# Side-chain changes in a minibinder for methyltransferase H

The target is ribosomal RNA large subunit methyltransferase H from Streptococcus pyogenes serotype M3.

Target sequence: MKVKLICVGKLKERYLKDGISEYQKRLSRFCQFEMIELTDERTPDKASFADNQLIMSKEAQRIHKKIGERDFVIALAIEGKQFPSETFSELISGVTVKGYSTITFIIGGSLGLDSIIKKRANMLMSFGLLTLPHQLMRLVLTEQIYRAFMITKGSPYHK

Starting binder: NNATDAQIEAQAQNIAAELLADKPYSRERWVFMFQKEYEKLKKNGELTDDLDKFFKRAMELFRQ

Every structure and every effect on binding described here is computed, not measured.

## Q11L/E18Q

Binder Q11 hydrogen-bonds to the target backbone at F127, L129 and L130, while binder E18 bonds to target S85. Would the binder bind better or worse after Q11L/E18Q?

Prediction: Far worse, apparently, so the starting design remains the running best. No reliable bound arrangement emerges. Leucine cannot make glutamine's side-chain hydrogen bonds, a plausible cause, though the two changes are not separated.

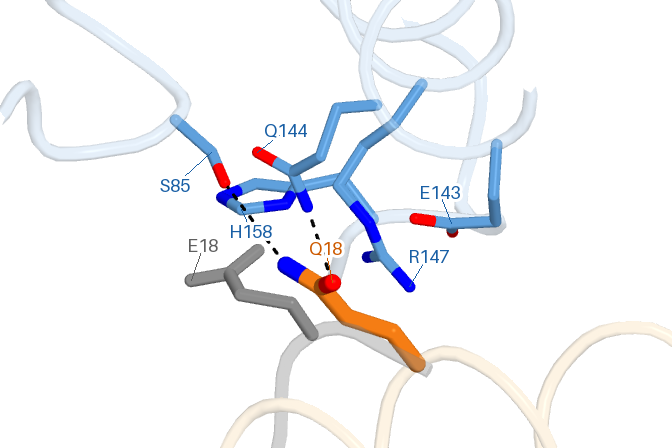
E18Q near target S85, Q144 and R147, with the old side chain gray, the new one orange and target residues blue. Throughout, dashed lines are the polar contacts of just the one model drawn; the discussion ignores those that don't recur across predictions.

## M33I/F54L

Binder M33 rests against target Y15 and L139, and binder F54 against target L130 and L132. Is M33I/F54L expected to increase affinity?

Prediction: No; little difference is expected, and neither change is kept. I33 retains both partners. L54 loses target L132, but binder F55 picks it up, suggesting that this hydrophobic patch tolerates some repacking.

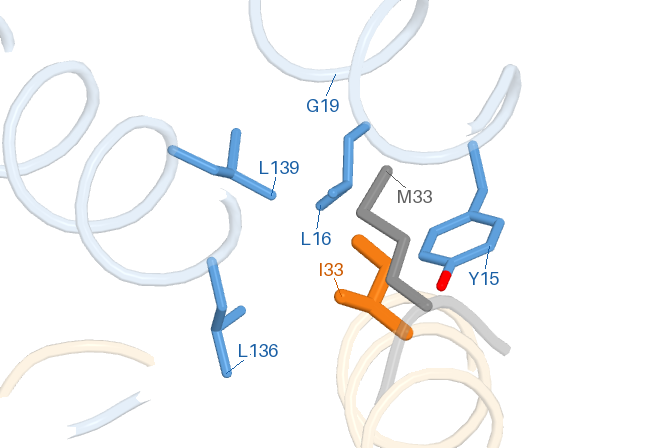
M33I beside target Y15, L136 and L139.

## E18K

In the binder's first helix, E18 bonds to target S85 and lies against Q144. With E18K, is binding tightened or loosened?

Prediction: Greatly tightened, by the look of it, making this the running best. K18 hydrogen-bonds to the backbone of target F83 and meets F127, as does binder I15. Lysine probably suits the site because its amine can donate to a backbone carbonyl while its carbon chain covers an aromatic ring.

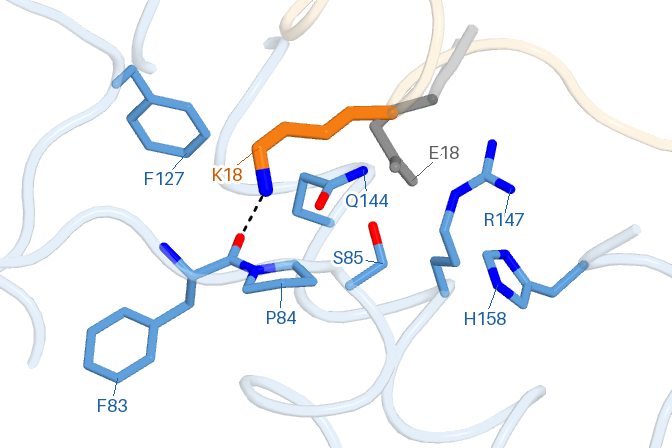
E18K among target F83, S85, F127 and Q144.

## A3L

A3, in the binder's opening loop, has no lasting contact with the target. Would the binder bind better or worse after A3L?

Prediction: Neither; it should be similar, and the running best stands. L3 reaches target L129 and L130, but these hydrophobic contacts seem to add little.

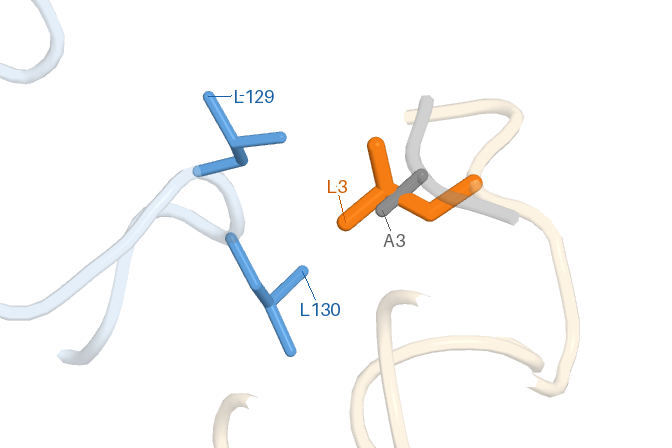
A3L beside target L129 and L130.

## K18M/K40F

Binder K18 bonds to the backbone of target F83, and binder K40 lies against target E13. Is K18M/K40F expected to increase affinity?

Prediction: No; a large decrease is expected, so both lysines stay. M18 still touches target F127 and Q144 but loses the F83 bond, and F40 puts an uncharged ring against target E13. Losing either amine could be responsible.

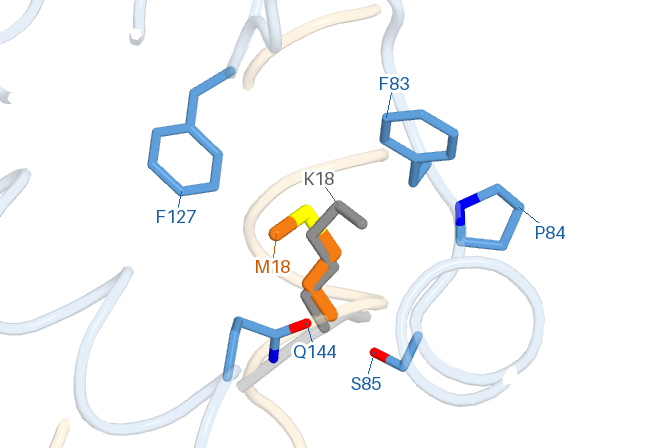
K18M near target F83, F127 and Q144.

## A3L/Y25L

Binder A3 has no steady partner, and Y25, in the loop between the first two helices, only grazes target R26. With A3L/Y25L, is binding tightened or loosened?

Prediction: Tightened, it seems, and both changes join the running best. L3 meets target L129 and L130, L25 settles against target G19, E22 and Y23, and binder P24 gains contacts on the same target helix. Since A3L alone makes little difference, Y25L probably supplies the gain, perhaps because a smaller side chain lets the loop sit closer.

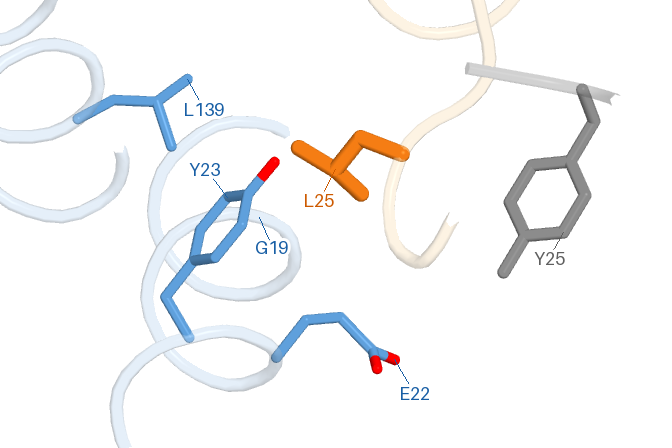
Y25L near target G19, E22 and Y23, with the old binder overlaid on the new pose.

## W30Q

W30, in the binder's second helix, contacts target Y23, L139 and E143. Would the binder bind better or worse after W30Q?

Prediction: Much worse, apparently, so W30 stays. Q30 only brushes target Y23 and L139. A smaller, polar side chain probably cannot replace the broad surface of the tryptophan ring.

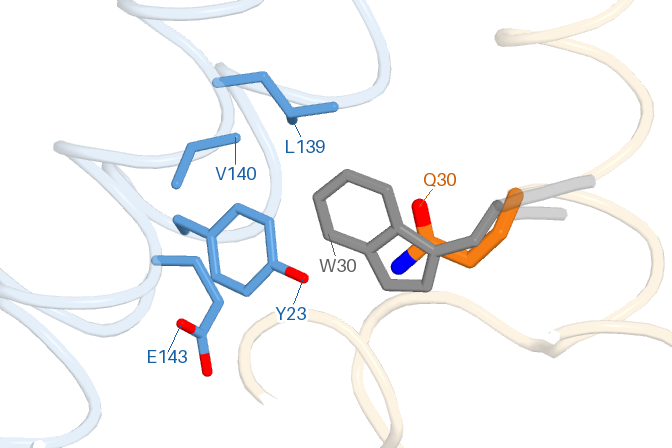
W30Q among target Y23, L139, V140 and E143.

## A21L

Binder loop residue A21 sits against target Y157. Is A21L expected to increase affinity?

Prediction: No; a large drop is expected, and the candidate is set aside. L21 touches target R147 instead of Y157, which suggests that branched leucine fits poorly where alanine sits.

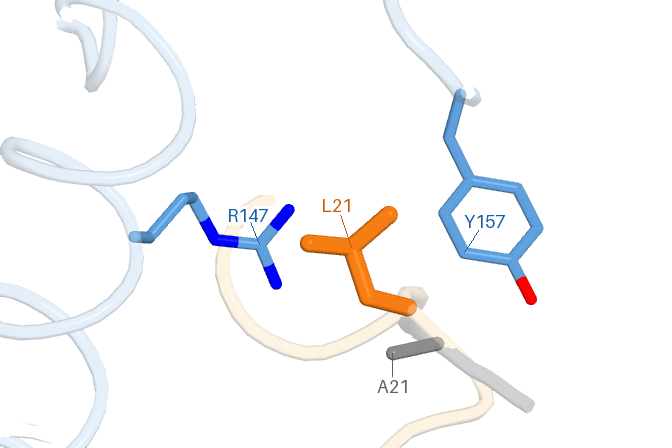
A21L near target R147 and Y157.

## F32H/E37R

Binder F32 skims target Y15, while binder E37 hydrogen-bonds to that tyrosine and touches target L136. With F32H/E37R, is binding tightened or loosened?

Prediction: Greatly loosened, by the look of it, and neither change is kept. H32 has no stable contact. R37 shifts to target P133 and bonds to Y15 only through backbone. Replacing a hydrogen-bond acceptor with a long, positive donor may be the trouble, though F32H could contribute.

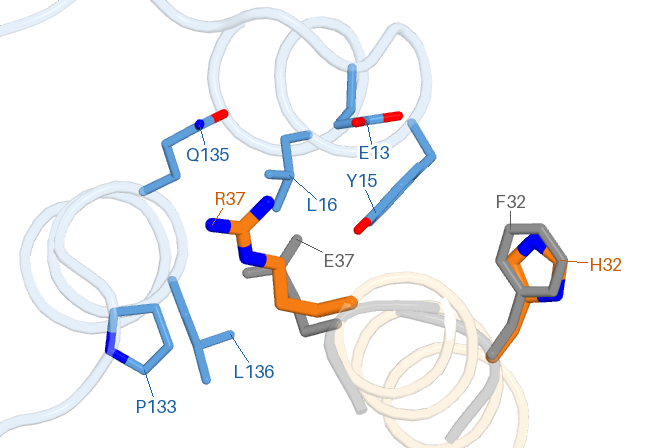
F32H/E37R near target Y15, P133 and L136.

## F55V

F55, in the binder's third helix, covers target P133 and L136. Would the binder bind better or worse after F55V?

Prediction: Far worse, it appears, so F55 stays. The candidate cannot be placed on the target with confidence. Valine is probably too short to span this hydrophobic patch.

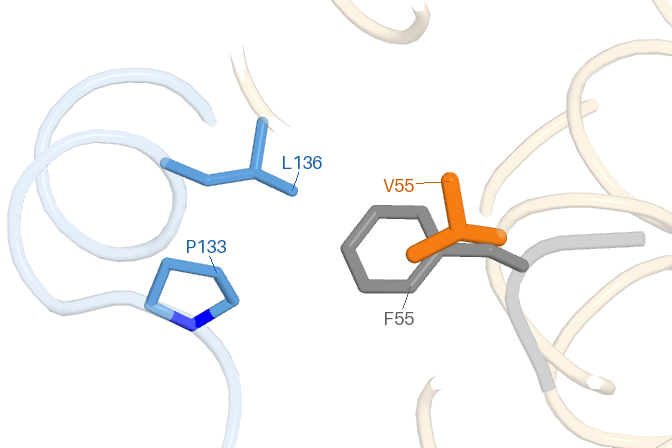
F55V beside target P133 and L136.

## K18Y/R29L

Binder K18 engages target F83, F127 and Q144, while binder R29 just reaches target D18 and G19. Is K18Y/R29L expected to increase affinity?

Prediction: No; a steep decrease is expected, and the running best holds. Y18 keeps lysine's contacts, including the F83 bond, but L29 has no steady partner and binder P24 loses target E22, Y23 and R26. Lost positive charge or a displaced loop may matter; the F83 bond alone seems insufficient.

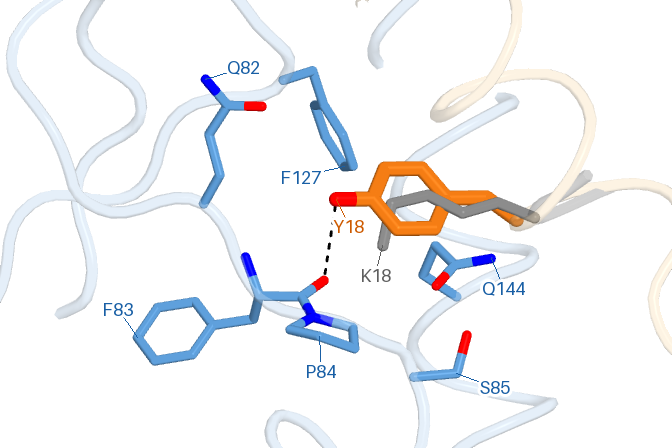
K18Y among target Q82, F83, F127 and Q144.

## Q11I/K18F

Both binder residues hydrogen-bond to the target backbone, Q11 at F127, L129 and L130, and K18 at F83. With Q11I/K18F, is binding tightened or loosened?

Prediction: Sharply loosened, seemingly, and the pair is dropped. No dependable complex is modelled. Neither new side chain can form those bonds, which likely explains the loss, though each one's share is unknown.

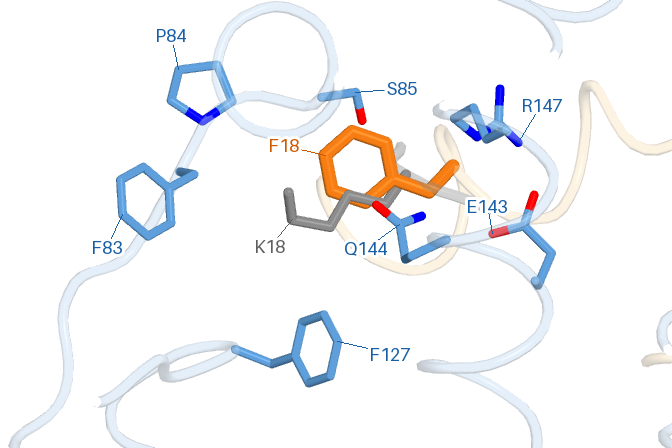
K18F near target F83, F127 and Q144.

## D22N/E37Q

Binder D22 has no steady contact in the running best, while binder E37 bonds to target Y15. Would the binder bind better or worse after D22N/E37Q?

Prediction: Neither; it should be about the same, and the changes are not carried forward. N22 stays unengaged, and Q37 keeps the bond to target Y15 and the contact with L136. Hydrogen bonding therefore seems more important here than negative charge.

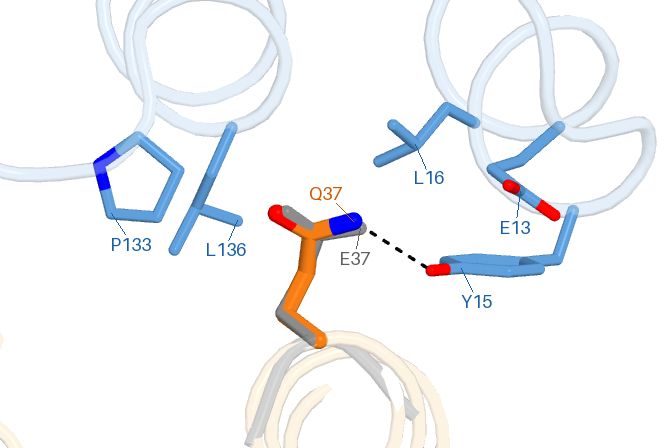
E37Q beside target Y15 and L136.

## K18Q/F54L

Binder K18 reaches target F83, F127 and Q144, and binder F54 lies on target L130 and L132. Is K18Q/F54L expected to increase affinity?

Prediction: No; a large decrease is expected, leaving the running best in place. Q18 loses steady contact altogether, and L54 keeps only target L130. Because F54L is tolerated alongside M33I, the shorter, neutral glutamine is the likelier cause.

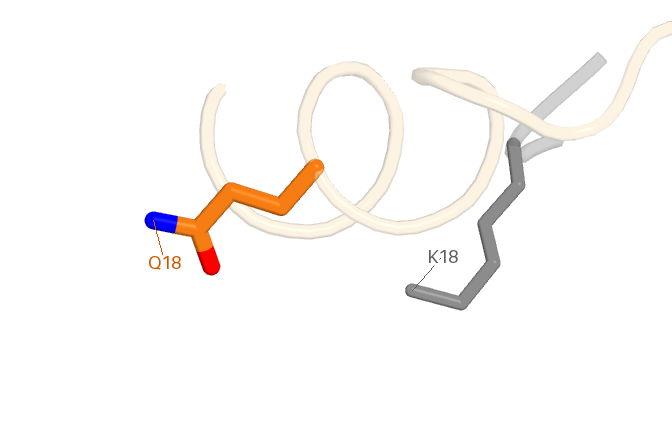
K18Q, with the old binder overlaid on the new pose and no target residue close enough to draw.

## N14S/M33I

Binder N14 lightly touches target Q82, and binder M33 contacts target Y15 and L139. With N14S/M33I, is binding tightened or loosened?

Prediction: Tightened, by the look of it, and this candidate becomes the running best. S14 has no lasting contact, I33 keeps methionine's partners, and binder L25 gains target L139. The contacts do not clearly explain the gain or show which change supplies it.

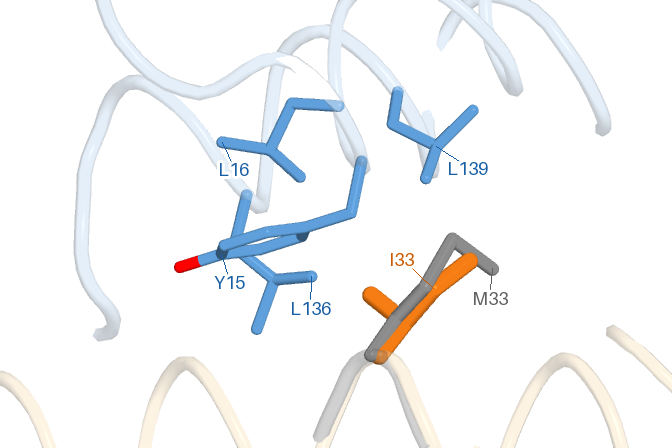
M33I among target Y15, L16, L136 and L139.

## L20D/A21Q

Binder L20 makes a backbone hydrogen bond with target R147, and binder A21 touches target Y157. Would the binder bind better or worse after L20D/A21Q?

Prediction: Worse, apparently, so neither change is kept. Q21 adds a bond to the backbone of target Y157, but D20 loses the R147 bond and hardly reaches that residue despite its opposite charge. The pair may disturb the loop's shape.

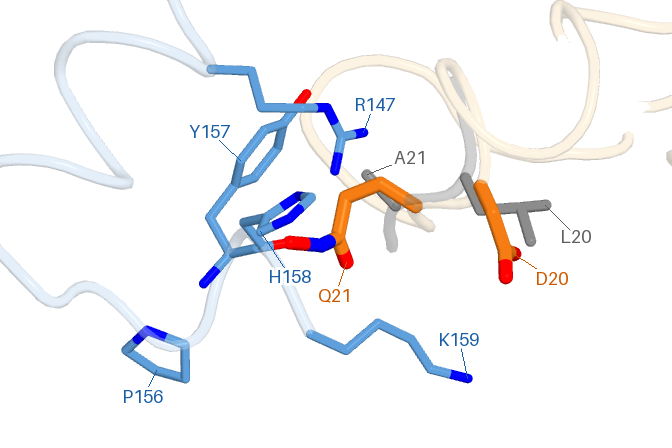
L20D/A21Q near target R147 and Y157.

## The resulting design and the target's preferences

The best design overall carries A3L/N14S/E18K/Y25L/M33I and is predicted to bind far better than the start.

Final sequence: NNLTDAQIEAQAQSIAAKLLADKPLSRERWVFIFQKEYEKLKKNGELTDDLDKFFKRAMELFRQ

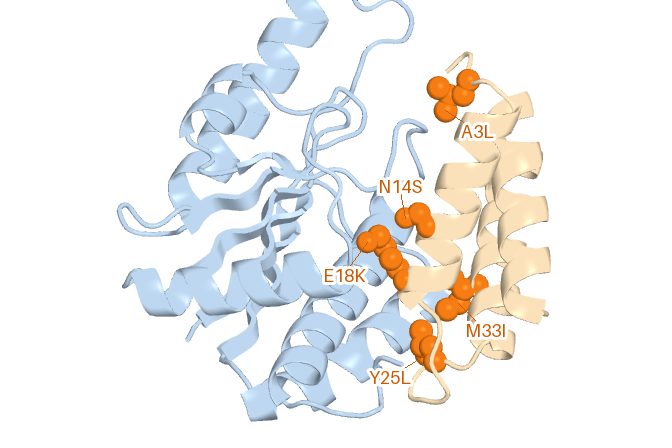
The whole final complex, with the target pale blue, the binder pale orange and side chains that differ from the start as orange spheres.

In the binder's first helix, the predictions favor side chains that hydrogen-bond to the target backbone: Q11 for the F127 to L130 loop, and K18 for F83. Every candidate replacing either fares far worse, though always with a second change present.

In the following binder loop, they favor a small A21 against target Y157 and leucine at position 25 against target G19 and Y23. Further along, they favor large aromatics, with binder W30 on target L139 and E143, and binder F55 on target P133 and L136. Beside target Y15, binder position 33 accepts methionine or isoleucine, and position 37 appears to need a hydrogen-bond acceptor, either glutamate or glutamine.

The predictions argue against shrinking binder W30 or F55 and against leucine at position 21. With less certainty, since these changes come in pairs, they also disfavor hydrophobic replacements at binder positions 11 and 18, aspartate at 20 and arginine at 37.